Biochemist: The chemical problem here is a patch that gives a binder little to hold. The target is the YdgH/BhsA/McbA-like domain containing protein from Serratia marcescens, and the site is mostly exposed strand lined with serines, threonines and a glycine. These side chains are small and polar, with only a few greasy or aromatic ones among them and two arginines at one end. What can a 71-residue minibinder use there? These are the sequences.
Target: MKFKVILITLGLFSASAFSAQEITRSEIHQYNKTGNVSISSFRGSFDGALNELRNKVSNKGGEYYRVSSLATSGDSSHWSGTAVIYEKK
Starting binder: PPVPDDIMRRMPDMHRREIEDAINNGDDVTVIDPKDAPPGIIPPNSPDIDPIIIVTSKDGTRPFYFWFPDQ

Predicted structure:
């Protein structure tokens, strides 16, 4: 066997598509609040609403955030919510 | 009060105002555990889920579910 089958070498990038990173409650003391974002009447899924909050944080140049509130109608089709933007101390 | 004062104090003004208006309108406002929420509202395995507040309009148009993951 003189030929090696070349394995598909598509480099698996880590899914580092997160422009902003959510922090946990226990981590908050390591950060300073720098702003906030909100969504209102966002049509979509639970994950879509979370993505929209993250996108708004990223668009403001925020690196870290934490969702502070999220609300939806009974059919889970419209969302309102808030997130706080943080910076490492 | 249907929602503990410490929870009302901690929530963002946008949602606190909505809940206060609902109480003043005579809507049914209750606090439940995340495990009792309908599917698709909050992930069932989220480790830091705070209690959920349900507002049910007296006219039955739609309930609202409020989730406050930050304590």

Structural biologist: In the starting model, the binder's H15, on a helix, hydrogen-bonds to the target's S69 and S80 and rests against S69, L70 and A71. The binder's P12 touches S69 and T82, P43 meets F46, and F68 leans on S69. At the arginine end, D70 forms a salt bridge with the target's R66, and Q71 lies against R25. The structures are modelled, and each verdict on binding comes from a computed interface score, not an experiment, so whether any of these designs really binds is unknown.

Biochemist: Start with G40S, in a binder loop. G40 has no steady contact with the target. What does a small hydroxyl side chain do there?

Structural biologist: It is predicted to be harmful, by a plain margin, and the starting design remains the running best. The model no longer places the complex with confidence, so there are no new contacts to read. Glycine is the most flexible residue, so the loop may need that freedom, but this is only an inference.

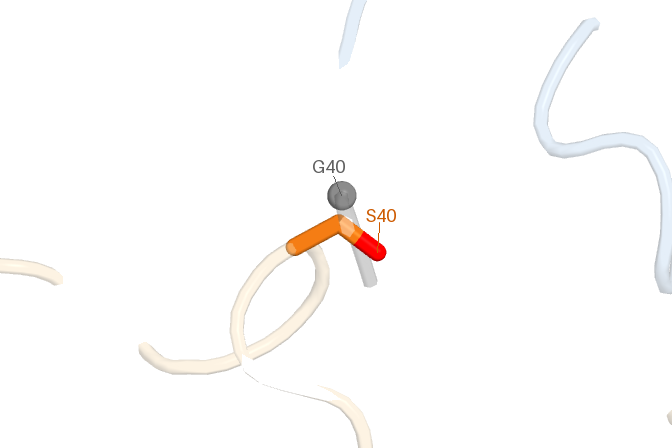
Close-up of G40S, with the old side chain in gray and the new one in orange; no target residue (these are blue in the close-ups) is near enough to be drawn. Dashes in these pictures mark polar contacts in a single prediction; the text goes by what most predictions agree on, which may be fewer bonds.

Biochemist: Next is T30I, on the binder's first strand. T30 doesn't steadily touch the target either. Does swapping a hydroxyl for a greasier side chain matter?

Structural biologist: By the score this design is inferior, again plainly but not hugely, and T30 stays. The placement on the target becomes uncertain. With no contact at this position before the mutation, the interface offers no explanation.

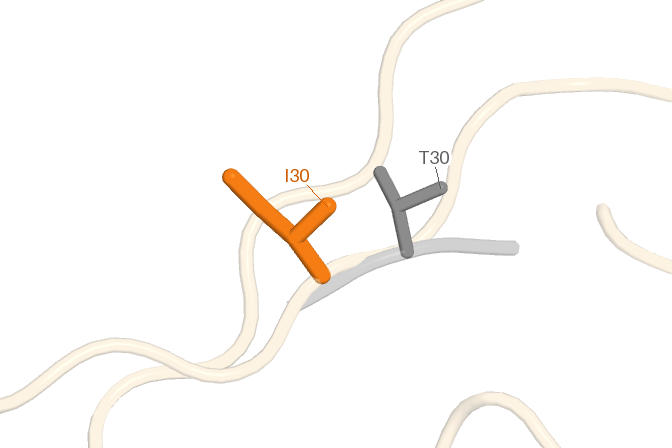
Close-up of T30I, where no target residue is near enough to be drawn.

Biochemist: Now F64Y, on the binder strand that runs along the site. F64 only grazes the target's T72 and S73. The mutation keeps the ring and adds a hydroxyl.

Structural biologist: This one is superior by the score, and Y64 is carried forward in the new running best. Y64 sits firmly against the target's A71, T72 and S73. Elsewhere, the binder's M14 gains contact with S38 and T82, and W67 with T72, while F68 lets go of S69. A likely reason is that tyrosine is both aromatic and polar, which suits a surface of small side chains and hydroxyls.

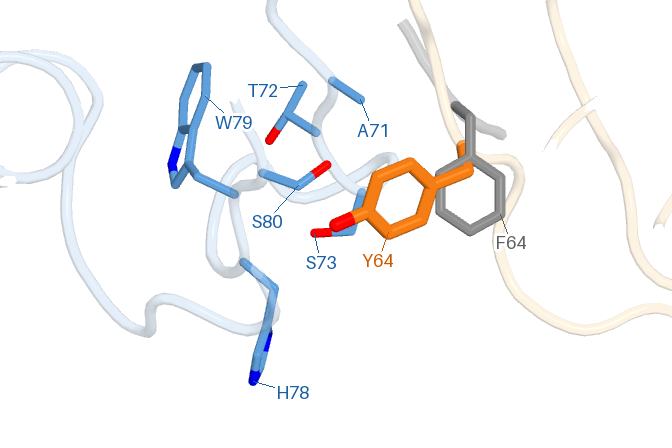
Close-up of F64Y beside the target's A71, T72, S73, H78, W79 and S80.

Biochemist: M14, on the binder's helix, now touches the target's S38 and T82. What about M14F, a flexible chain traded for a rigid ring?

Structural biologist: It is predicted to be harmful, and by a large margin, so M14 stays. No trustworthy arrangement of the complex comes out of the model. The stiffer, bulkier ring may simply fit poorly where methionine can adapt.

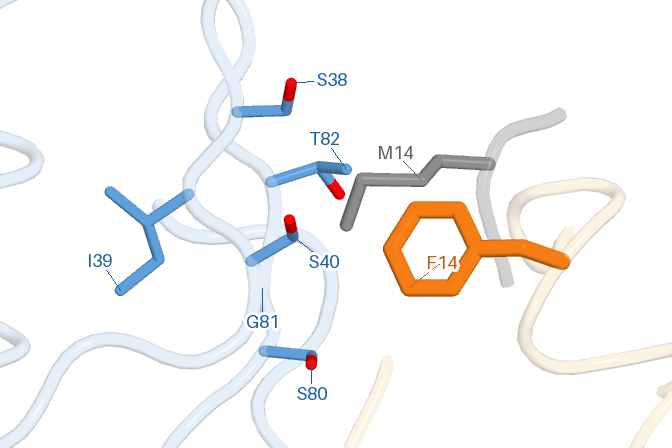
Close-up of M14F beside the target's S38, I39, S40, S80, G81 and T82.

Biochemist: Back to position 64, with Y64S. Tyrosine covers A71, T72 and S73 on the target. Serine would match its polar neighbors but is far smaller.

Structural biologist: The design is far inferior by the score, and Y64 remains. The predicted complex loses its definition. Serine keeps a hydroxyl but has no ring, so the hydroxyl alone is probably not what makes tyrosine useful here.

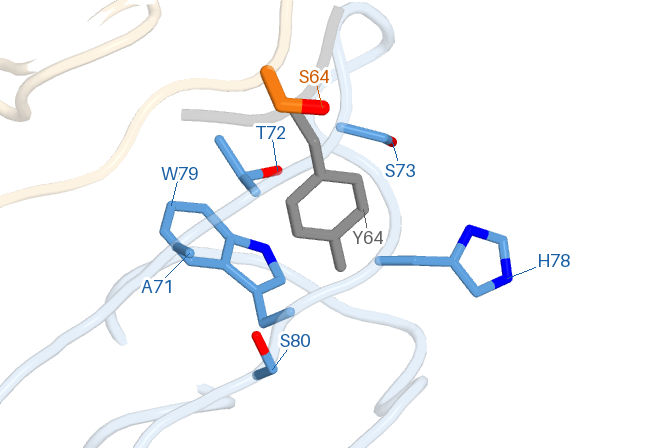
Close-up of Y64S beside the target's A71, T72, S73, H78, W79 and S80.

Biochemist: At the binder's last residue, Q71 lightly touches the target's R25 and R66. How does Q71R fare?

Structural biologist: Much worse: the mutation is predicted to be strongly harmful, and Q71 is kept. The model can't settle on a binding arrangement. A positive charge brought near two arginines would be expected to repel them.

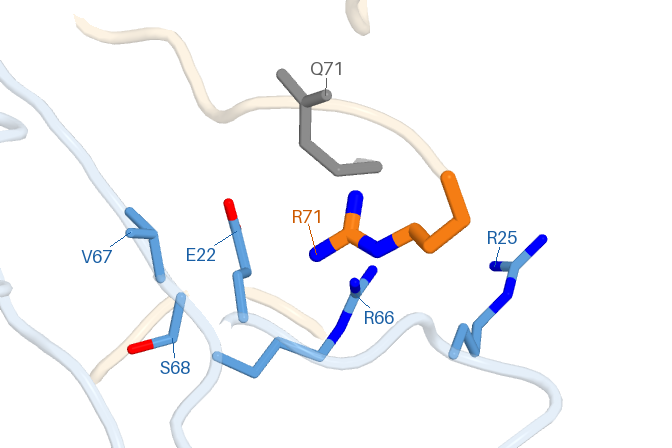
Close-up of Q71R beside the target's E22, R25, R66, V67 and S68.

Biochemist: I42L looks like the mildest of swaps, one greasy side chain for another of the same size. I42 is in a binder loop and makes no steady contact with the target.

Structural biologist: Even so, it is far inferior by the score, and I42 stays. Confidence in the complex disappears. The contacts don't explain why, and I'd leave it there.

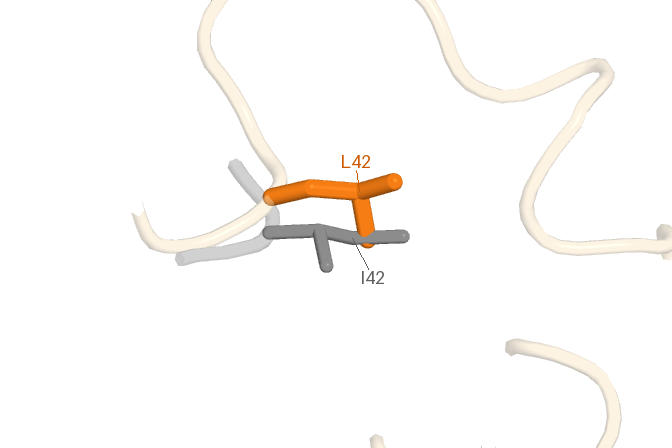
Close-up of I42L, the variant laid onto the earlier design's pose, with no target residue near enough to be drawn.

Biochemist: Then F66L, on the same binder strand as Y64. F66 rests on the target's A71. Leucine is still greasy, but it isn't aromatic.

Structural biologist: The prediction is harmful by a wide margin, so F66 is retained. Here too the model gives no dependable complex. Leucine is smaller and lacks the flat ring, so it may cover too little of the surface.

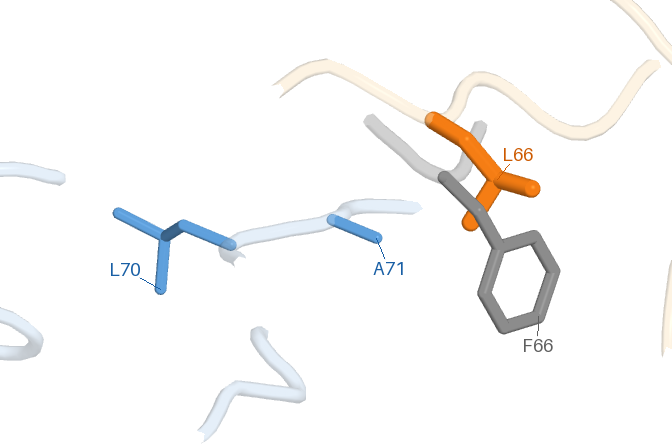
Close-up of F66L beside the target's L70 and A71.

Biochemist: D70 has a clear role in the running best, with salt bridges to both R25 and R66 of the target. D70F gives up the charge for an aromatic ring.

Structural biologist: By the score that is a greatly inferior design, and D70 stays. The binder's position on the target is no longer predicted with confidence. Losing the negative charge that faces two arginines is the likely cost.

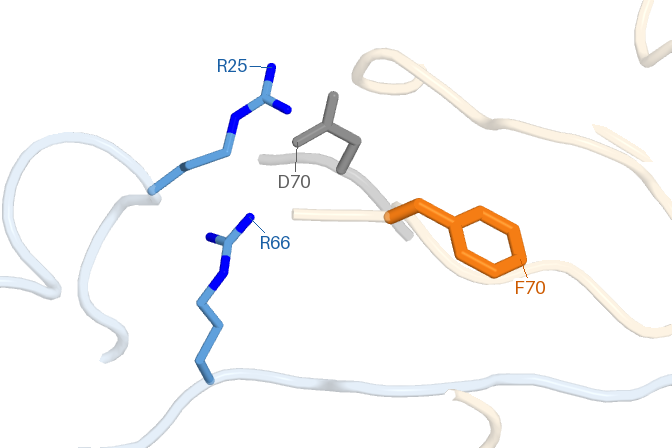
Close-up of D70F, the variant laid onto the earlier design's pose, beside the target's R25 and R66.

Biochemist: W67 pairs backbone to backbone with the target's L70, and its side chain rests on L70, T72 and W79. Would W67Y, a smaller aromatic, do the same job?

Structural biologist: It is predicted to be very harmful, and W67 remains. No firm complex is modelled. Tyrosine is aromatic too, so the difference may lie in tryptophan's larger surface.

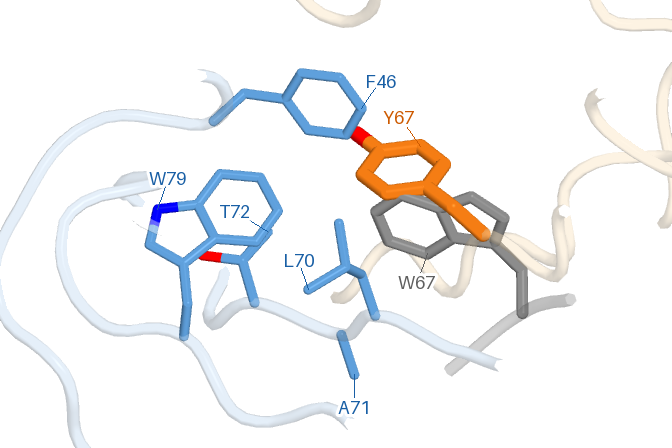
Close-up of W67Y beside the target's F46, L70, A71, T72 and W79.

Biochemist: P63 sits just before Y64 and pairs through its backbone with the target's G74. P63I replaces a rigid ring with a branched greasy chain.

Structural biologist: This mutation is predicted to be helpful, and I63 joins Y64 in the new running best. The binder also shifts on the target. I63 itself only brushes A71 and T72, while R62 takes over the backbone pairing with G74. M14 reaches G81, and D48 forms a salt bridge with R66. In exchange, Y64 loses S73, and Y65 gives up its backbone bond to T72 and its contact with G74. Isoleucine suits strands better than proline does, which may help, but the shift makes it hard to credit any single contact.

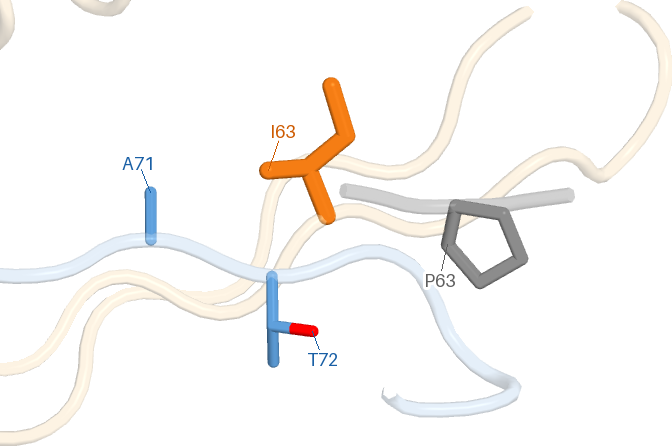
Close-up of P63I beside the target's A71 and T72.

Biochemist: Since I63 makes only light contact with A71 and T72, would a polar side chain do better among those hydroxyls? The mutation is I63Q.

Structural biologist: No, it is far inferior by the score, and I63 stays. Q63 lightly touches T72 and S73, so contact at the position itself hardly changes, though F66 loses its hold on T72. Glutamine's polarity may be a poor trade for a greasy side chain here.

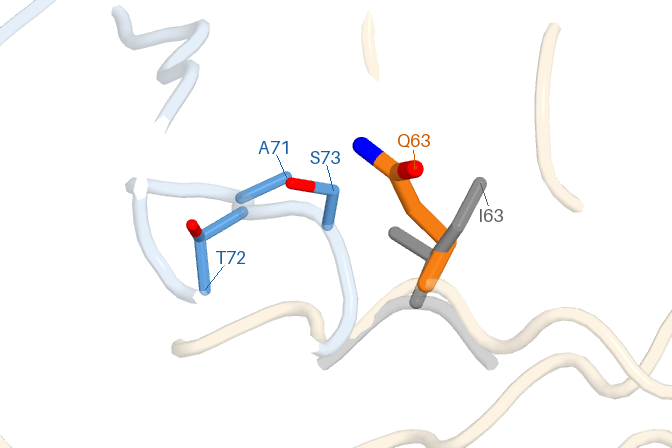
Close-up of I63Q beside the target's A71, T72 and S73.

Biochemist: H15 has been there from the start, hydrogen-bonding to S69 and S80 and resting on S69, L70 and A71. H15F keeps a ring but not the polar atoms.

Structural biologist: That is predicted to be severely harmful, and H15 is kept. The modelled complex becomes unreliable. Phenylalanine's side chain can't form hydrogen bonds, so the two serines would lose their partner.

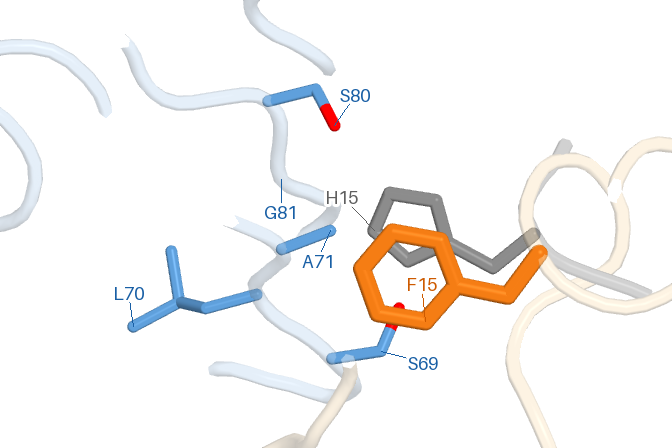
Close-up of H15F, the variant laid onto the earlier design's pose, beside the target's S69, L70, A71, S80 and G81.

Biochemist: Position 63 once more, with I63L. It has the same size and greasiness as isoleucine, but branches differently. The starting point is still that light touch on A71 and T72.

Structural biologist: The new design is superior by the score, so L63 replaces I63 in the running best. L63 now sits properly against the target's S73. Leucine's different shape probably lets it reach a contact that isoleucine doesn't make.

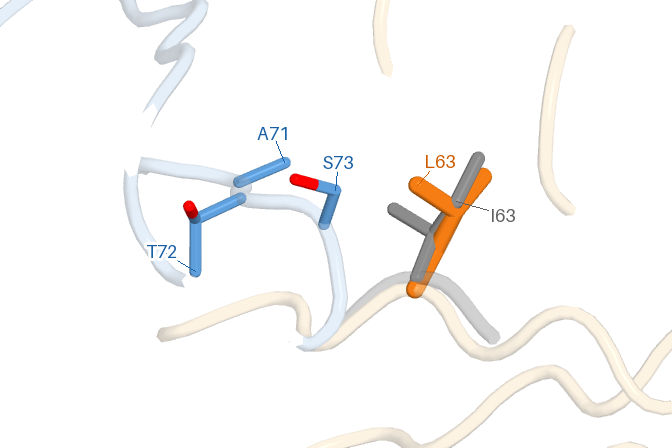
Close-up of I63L beside the target's A71, T72 and S73.

Biochemist: Next door, R62 pairs with the target's G74 through its backbone. If only the backbone matters, R62S should cost little.

Structural biologist: Yet it is predicted to be harmful by a large margin, and R62 stays. S62 keeps the very same backbone pairing with G74. The listed contacts therefore don't account for the drop.

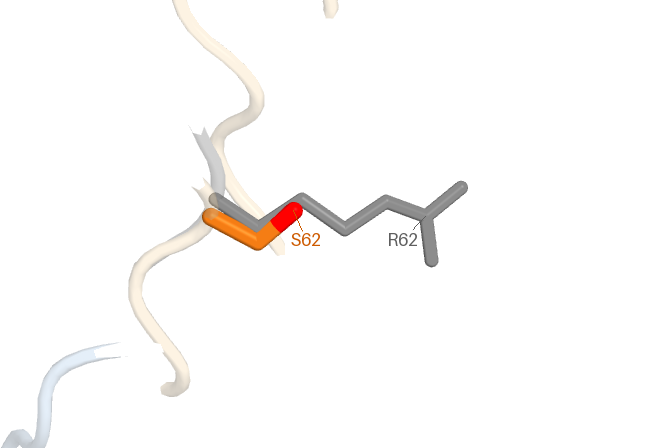
Close-up of R62S, where no target residue is near enough to be drawn.

Biochemist: Last, Q71L. In the running best, Q71 hydrogen-bonds through its backbone to the target's R25. Leucine removes the polar side chain without adding a charge.

Structural biologist: It is far inferior by the score, and Q71 holds its place. L71 just grazes R25, without the backbone bond. M14 picks up S38 and T82, but F66 loses W79. A greasy end beside an arginine is a plausible weakness, though the changes elsewhere may matter as much.

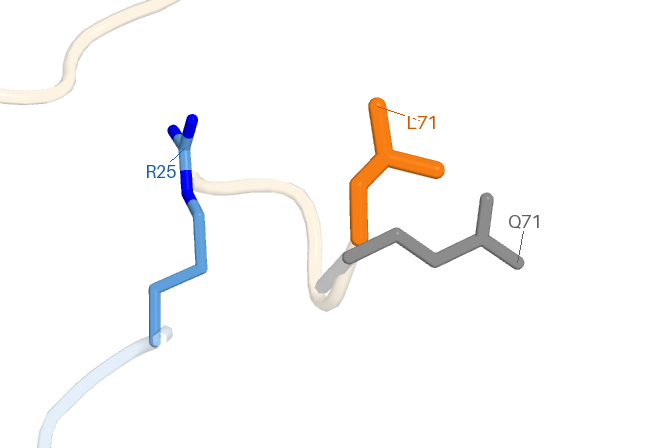
Close-up of Q71L beside the target's R25.

Biochemist: So which design comes out on top, and what does its interface look like?

Structural biologist: The best overall is the one carrying P63L and F64Y, predicted to be far superior to the start.
Final binder: PPVPDDIMRRMPDMHRREIEDAINNGDDVTVIDPKDAPPGIIPPNSPDIDPIIIVTSKDGTRLYYFWFPDQ
Its modelled interface is confident. The binder strand pairs by backbone with the target's strand: R62 with G74, Y64 with T72, F66 with L70, and F68 with S68. F66 also covers L70, T72 and W79, while H15 keeps its bonds to S69 and S80.

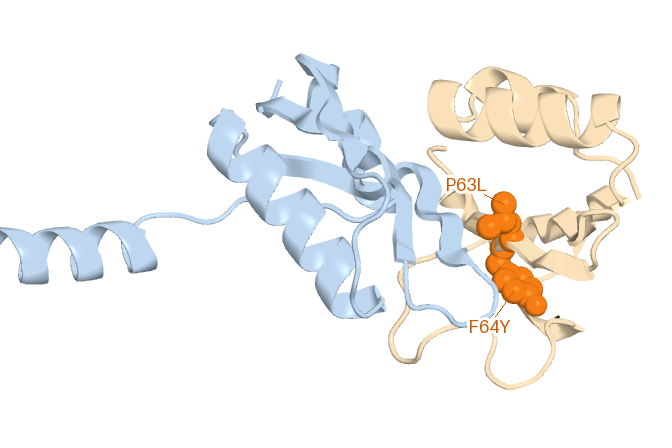
The whole final complex, with the target in pale blue, the binder in pale orange and the side chains that differ from the start as orange spheres.

Biochemist: What, then, does this target want from a binder?

Structural biologist: The predictions favor a strand laid along the target's residues 68 to 74, with broad side chains on it. Position 63 wants a greasy one: leucine beats isoleucine, isoleucine beats proline, and glutamine falls far behind isoleucine. Position 64 wants tyrosine over phenylalanine, and certainly over serine. Phenylalanine at 66 and tryptophan at 67 are each favored over the one smaller replacement tried.

Biochemist: And away from the strand?

Structural biologist: On the helix, keep histidine at 15 to bond with the serines, and flexible methionine at 14 rather than a rigid ring. Near the target's arginines, position 71 favors neutral, polar glutamine over arginine or leucine, and position 70 favors aspartate over phenylalanine. Avoid adding positive charge there, and avoid trimming the aromatic residues. Some doubt remains, because M14, F66, W67 and D70 were tested before the binder shifted, and D70's salt bridges are absent from the final interface. G40, T30, I42 and R62 also resist the changes tried, for reasons the contacts don't show, so a residue that seems idle at the interface isn't necessarily free to change.